A binder for this site on the bacterial ribonuclease VapC had to cover a hydrophobic patch of leucine, isoleucine and tryptophan bordered by acidic side chains. Burying the patch is favorable, but a carboxylate stripped of water is costly unless it finds a new partner.

The target sequence was: MILVDTSVWIDHLRTSSLVLTQLLEEDRVLTHPFVLGELMLSGLVNREEILDLLEALPRAVHASHEEASQVVRRWSLDDRGVGWVDTHLLAATLLSEAQLWTHDKRLKAVSADAKIAFEERSS

The starting nanobody was: EVQLVESGGGLVQAGESLRLSCAASGSLKGVISMGWYRQPPGKQREGVAAILSSGRIEYAESVKGRFAISKANAKNTVYLQMNSLRPEDTAVYYCKVRRLAGDYWGQGTQVTVSS

Computed backbone of the complex, before any changes:
Amino acid sequence: MILVDTSVWIDHLRTSSLVLTQLLEEDRVLTHPFVLGELMLSGLVNREEILDLLEALPRAVHASHEEASQVVRRWSLDDRGVGWVDTHLLAATLLSEAQLWTHDKRLKAVSADAKIAFEERSS
Amino acid sequence: EVQLVESGGGLVQAGESLRLSCAASGSLKGVISMGWYRQPPGKQREGVAAILSSGRIEYAESVKGRFAISKANAKNTVYLQMNSLRPEDTAVYYCKVRRLAGDYWGQGTQVTVSS
Repeated sequence: MILVDTSVWIDHLRTSSLVLTQLLEEDRVLTHPFVLGELMLSGLVNREEILDLLEALPRAVHASHEEASQVVRRWSLDDRGVGWVDTHLLAATLLSEAQLWTHDKRLKAVSADAKIAFEERSS
Repeated sequence: EVQLVESGGGLVQAGESLRLSCAASGSLKGVISMGWYRQPPGKQREGVAAILSSGRIEYAESVKGRFAISKANAKNTVYLQMNSLRPEDTAVYYCKVRRLAGDYWGQGTQVTVSS
């Protein structure tokens, strides 16, 4: 299972990703309430319809404040330019035994250090 | 995979009507919208009409009141009723299905309106 962050959703909804298309067709995509919240604040075309469809996808395990705080300490996230939403996505990915897919360079680096980064393609 | 088959194009006189059909088949999970685009000769492709999965309908300003989009859900078919056709409506008309997993386009059907 792959937790897909907001940056990947926005890019896919503007220009379809073949990788995300395949993951969606294989039922391998997880959502998260904070990703849905960020998309709710975005300027997406057909936002209502998109959010309704995303709500039907399975959700990652929701991390407690304490669990997210442990992730901050373990990987020293205070030094790495990631935010609280990013921290929750990392924690949820770990708890869900999933991988995290992001286009944000800082979040990708942290997810790689934690050995949970989803790699779309190296070329 | 989604397949889209357009039909109903042709040559008509100004003021006449045409009805386009687009039959969709295959994997129709996560449909956001179904609708029509057109590409006039020497111009960029432009939106014409769409039905959103919420049931809302959108039209381009240039076709409001003349064109009507509808959907037969049991057949996965979208129709475009084009009334009071004008020479400037001449274009290749494309069906589009927007899905969460990705978009699909039909091959297009030619509509030519002579004066």

All structures and binding outcomes here were estimated by computation, and none was measured. Residues are numbered sequentially along each chain, without an antibody scheme.

In the starting model, the binder's CDR3 placed Leu100 against target Trp9, Leu53 and Leu54. Beside it, Arg98 hydrogen-bonded to target Asn46 and the backbone of Leu13 and Val45, while Arg99 paired with target Glu25. Each round altered the parent sequence, meaning the best design so far, and was judged against it.

Round 1, I32V in CDR1, was predicted to weaken binding greatly. Ile32 had rested against target Asn46 and Ile50, and the valine variant could not be placed reliably. Valine is just one carbon smaller, suggesting that a close fit mattered here.

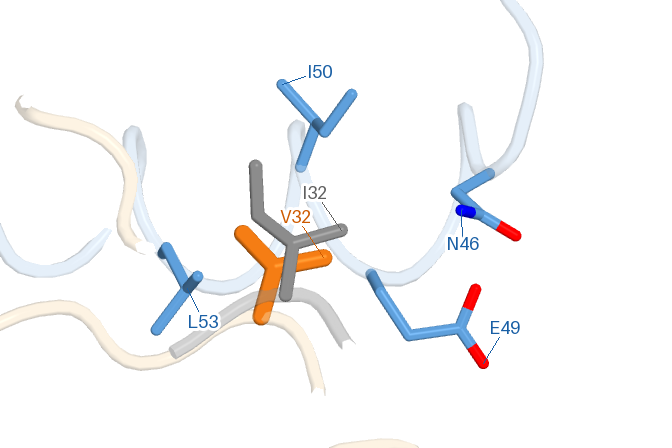
I32V, with the old side chain in gray, the new in orange, and target Asn46, Glu49, Ile50 and Leu53 in blue. Each close-up shows one of several predicted models, with close polar atoms joined by dashes; the text counts only contacts that most of the models share.

In round 2, K29R/A101E gave a far poorer predicted binder. Lys29 had only grazed target Glu25 and Asp27, while Ala101 had touched target Leu24 and bonded through its backbone to Thr21. No reliable complex emerged, and the pair alone could not show which change was responsible.

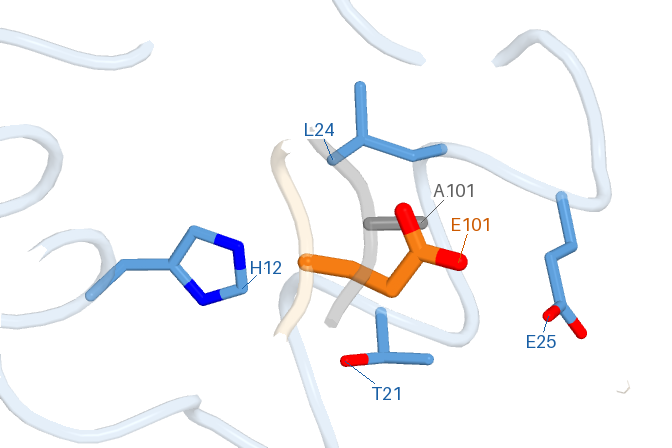
A101E, overlaid on the parent's pose, with target His12, Thr21, Leu24 and Glu25.

Round 3 made A101E alone, which was also predicted to bind much more weakly, again with an uncertain pose. Glutamate was therefore enough to do the damage in this parent sequence, perhaps by bringing uncompensated negative charge toward an acidic surface.

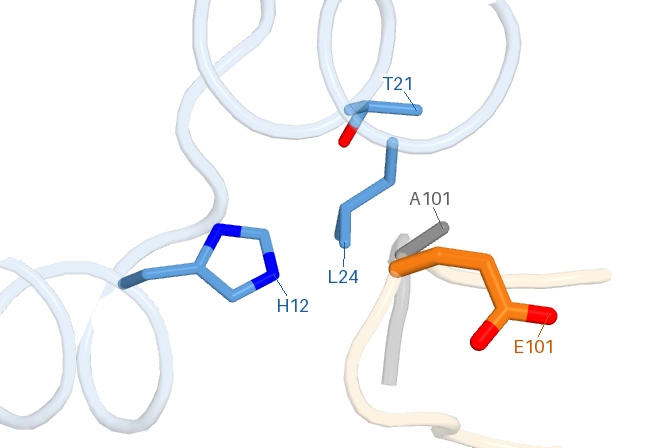
A101E beside target His12, Thr21 and Leu24.

V31L, in round 4, was predicted to be strongly deleterious. Val31 in CDR1 had scarcely reached target Leu53, so its contacts did not explain why the variant lacked a dependable pose.

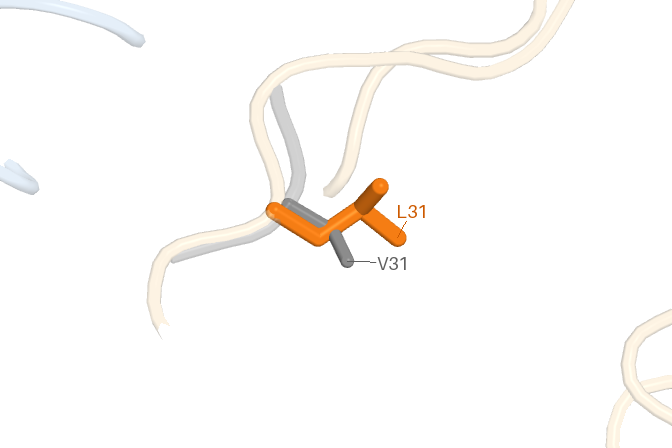
V31L, with no target residue near enough to draw.

Round 5 introduced L52S in CDR2 and was predicted to strengthen binding. Leucine had simply leaned on target Glu49, whereas serine kept that contact and added a hydrogen bond. A small hydroxyl probably suited the carboxylate better than hydrocarbon did. L52S entered the parent sequence.

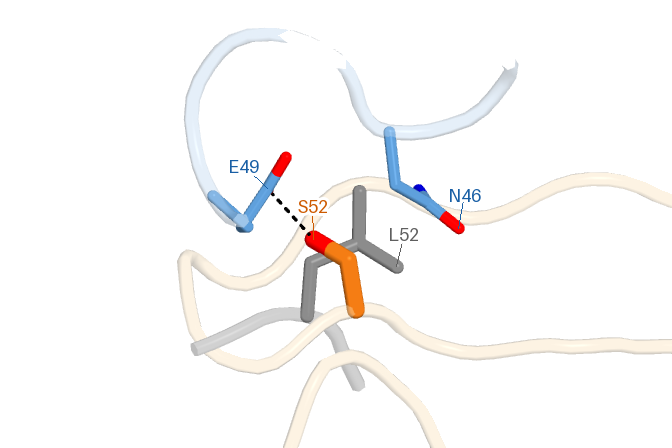
L52S beside target Asn46 and Glu49.

With G30R in round 6, the nanobody was predicted to bind more tightly. Gly30 in CDR1 had only brushed target Leu53. Arginine lay against that leucine, formed a salt bridge with target Asp27 and hydrogen-bonded to the backbone of Leu24. Its aliphatic stem and charged tip apparently served both sides of the site's chemistry, and the change was kept.

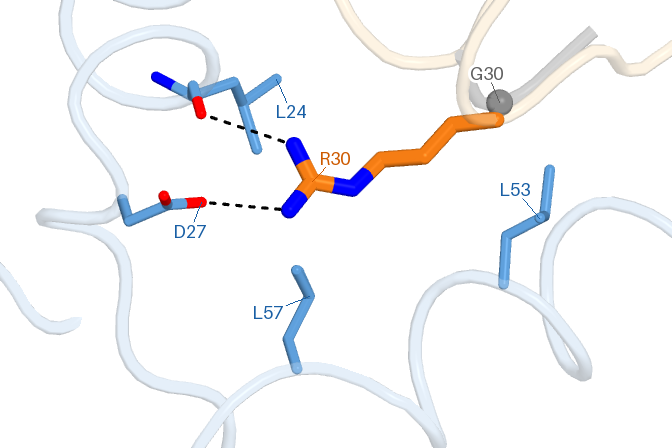
G30R with target Leu24, Asp27, Leu53 and Leu57.

Round 7, R56K/R99P, was predicted to weaken binding sharply. In CDR2, lysine paired with target Glu48 where Arg56 had paired with Glu49. Proline gave up the salt bridge to target Glu25, and neighboring Arg98 lost its bonds to target Val45 and Asn46. Proline may have distorted CDR3, although neither change was tested alone.

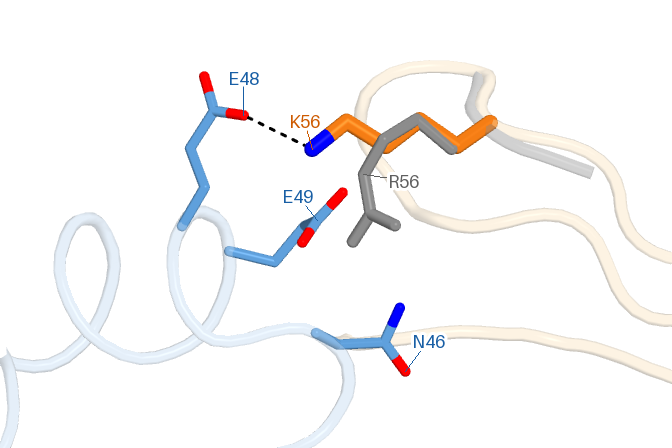
R56K near target Asn46, Glu48 and Glu49.

L100I made a poorer predicted binder in round 8. Isoleucine retained leucine's contacts and even reached target Ile50, but binder Arg30 lost its bond to the target's Leu24 backbone. Branching closer to the backbone may have shifted how the loops sat, outweighing the added contact.

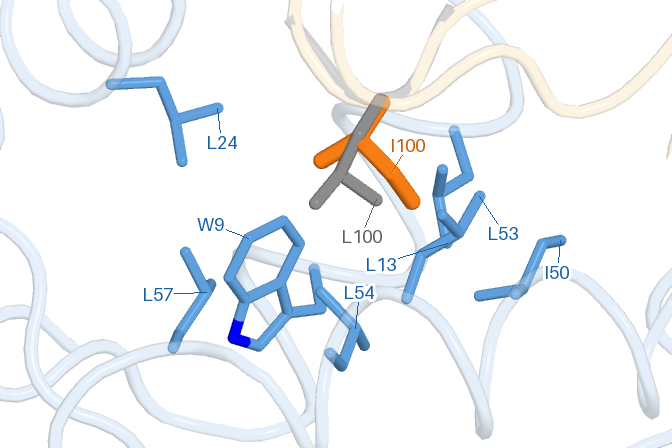
L100I among target Trp9, Leu24, Ile50, Leu53 and Leu54.

In round 9, S33H in CDR1 was predicted to be deleterious. Both residues made only glancing contact with target Asn46, yet binder Arg98 lost its bonds to Asn46 and the Val45 backbone. The larger ring plausibly disturbed that arginine while offering nothing in return.

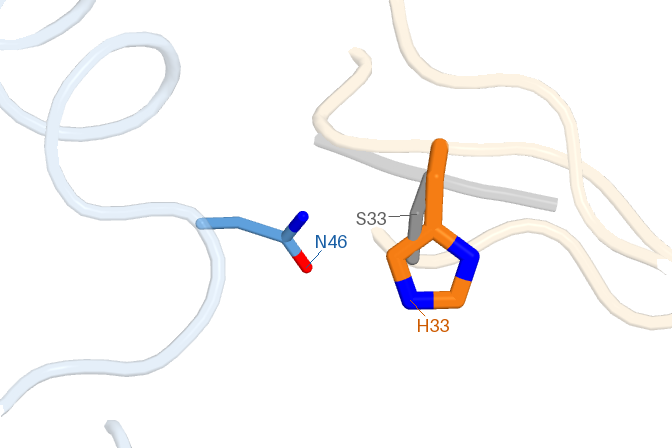
S33H beside target Asn46.

Round 10, R56Q, was predicted to be roughly neutral. The salt bridge to target Glu49 gave way to a marginal contact, suggesting that this ion pair had contributed little, as is common when water competes for the charges. The parent sequence retained Arg56.

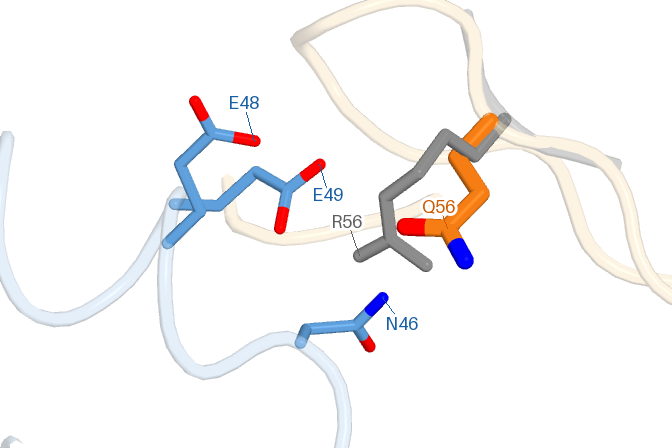
R56Q near target Asn46, Glu48 and Glu49.

The R30T/L100F variant of round 11 was predicted to bind far more weakly and had no trustworthy pose. Threonine could not reproduce Arg30's salt bridge to target Asp27, and phenylalanine may have been too bulky for Leu100's place beside target Trp9. Their effects could not be separated.

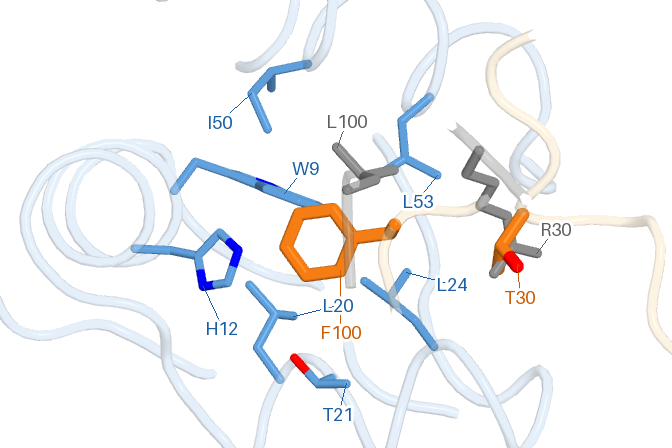
R30T/L100F with target residues including Trp9, His12, Leu24 and Leu53.

S52Y, in round 12, was predicted to weaken binding markedly. Tyrosine touched target Asn46 and Glu49 but lacked serine's hydrogen bond, and binder Arg98 lost its hold on the target backbone at Leu13 and Val45. Gains elsewhere, including a salt bridge from binder Lys29 to target Asp27, did not compensate. The bulky ring may have tilted the interface.

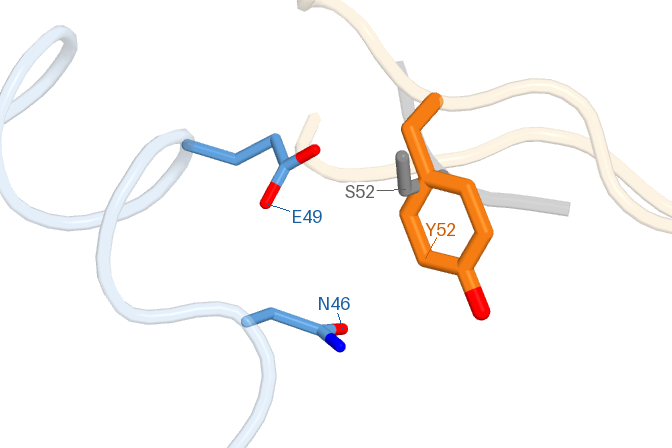
S52Y beside target Asn46 and Glu49.

Round 13 repeated K29R/A101E, and this time the pair was predicted to be beneficial. Lys29 had made no stable contact, but Arg29 paired with target Asp27 and bonded to the backbone of Glu25. Glu101 kept alanine's contacts, added a backbone hydrogen bond to target His12 and lay against Glu25 despite their like charges. Since round 2, the parent sequence had acquired Ser52 and Arg30, whose extra anchoring, or the arginine's charge, may have let it accommodate glutamate. Both changes were carried forward.

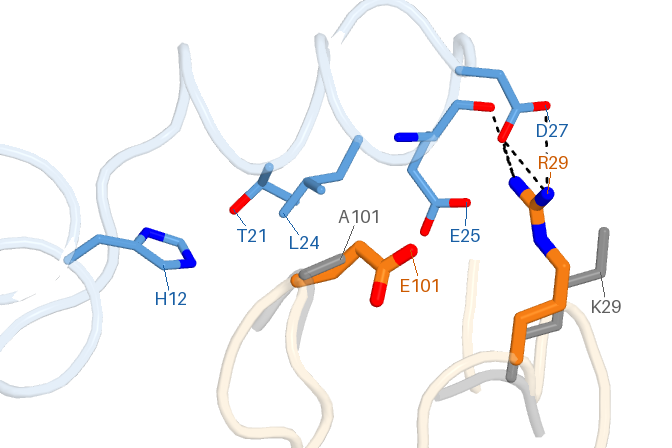
K29R/A101E with target His12, Thr21, Leu24, Glu25 and Asp27.

In round 14, R30T/G102R yielded a poorer predicted binder. Thr30 lost arginine's links to target Leu24, Asp27 and Leu57 and barely reached Leu53. In CDR3, Arg102 met target Thr21, whereas glycine had skimmed His12 and Ser16. Binder Arg29, Arg98 and Arg99 also lost polar contacts. Removing Arg30 was a plausible cause, but G102R could have contributed.

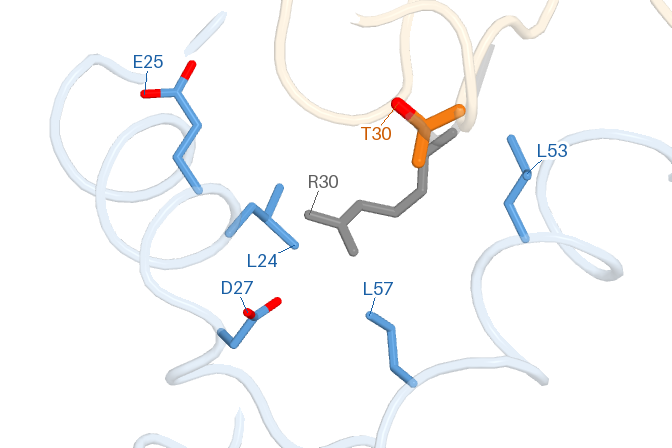
R30T with target Leu24, Glu25, Asp27, Leu53 and Leu57.

Round 15 combined I32L/S52R and was predicted to be highly deleterious. Leu32 kept target Ile50 but exchanged Asn46 for Glu49 and Leu53. Arg52 formed a salt bridge with target Glu49 and a hydrogen bond with Asn46, while binder Arg98 lost its bond to the target's Val45 backbone. Either change might have crowded this region, however attractive the new contacts looked.

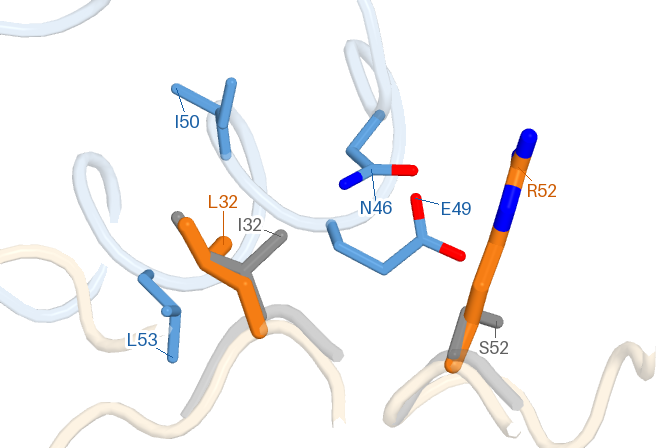
I32L/S52R with target Asn46, Glu49, Ile50 and Leu53.

E101S was predicted to weaken binding in round 16. Serine replaced the like-charge contact with a hydrogen bond to target Glu25, but the backbone bond to His12 disappeared. Binder Arg29 and Arg98 lost bonds to the target backbone, and Arg30 left target Leu57. In this parent sequence, glutamate seemed to support a loop arrangement worth more than its electrostatic cost.

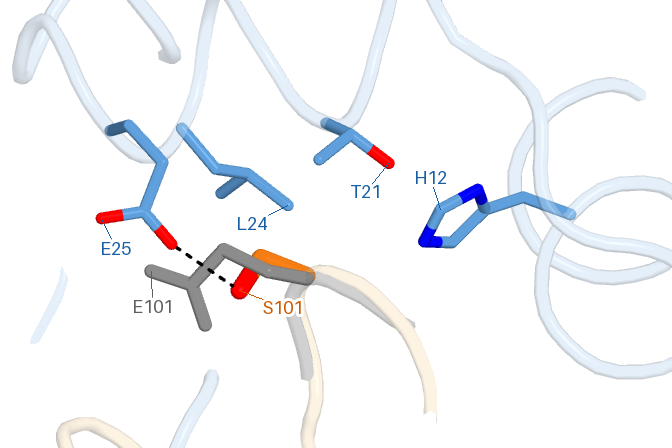
E101S with target His12, Thr21, Leu24 and Glu25.

The best design overall came from round 13 and carried K29R/G30R/L52S/A101E. It had a confidently modelled interface and was predicted to bind far more tightly than the starting nanobody.

Its sequence was: EVQLVESGGGLVQAGESLRLSCAASGSLRRVISMGWYRQPPGKQREGVAAISSSGRIEYAESVKGRFAISKANAKNTVYLQMNSLRPEDTAVYYCKVRRLEGDYWGQGTQVTVSS

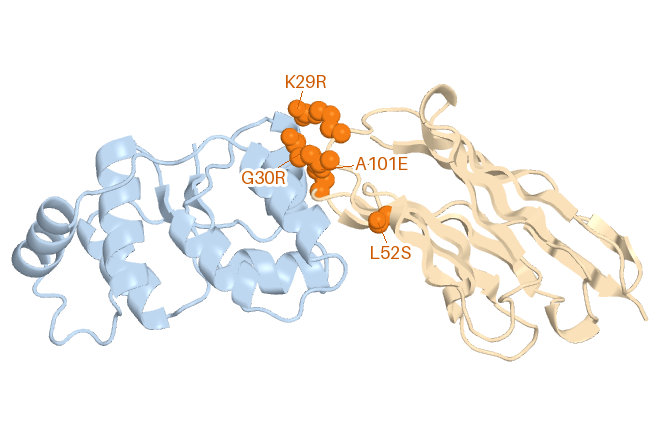
The final complex, with the target in pale blue, the binder in pale orange and the side chains changed from the start as orange spheres.

The predictions favored a binder with Leu100 on the hydrophobic patch, Ile32 against target Asn46 and Ile50, and Arg98 bonded to the target backbone at Leu13 and Val45. Along the acidic border, they favored arginines at binder positions 29, 30 and 99 facing Glu25 and Asp27, and small hydroxyl side chains at 52 and 54 facing Glu49, although Ser54 was never varied. The charge at binder position 56 appeared dispensable, and Glu101 was favored only in a design that also held Arg29, Arg30 and Ser52. The predictions disfavored added bulk at binder positions 31, 33 and 52, even conservative replacements at 32 and 100, and changes that gained local contacts while loosening Arg98's grip on the target backbone.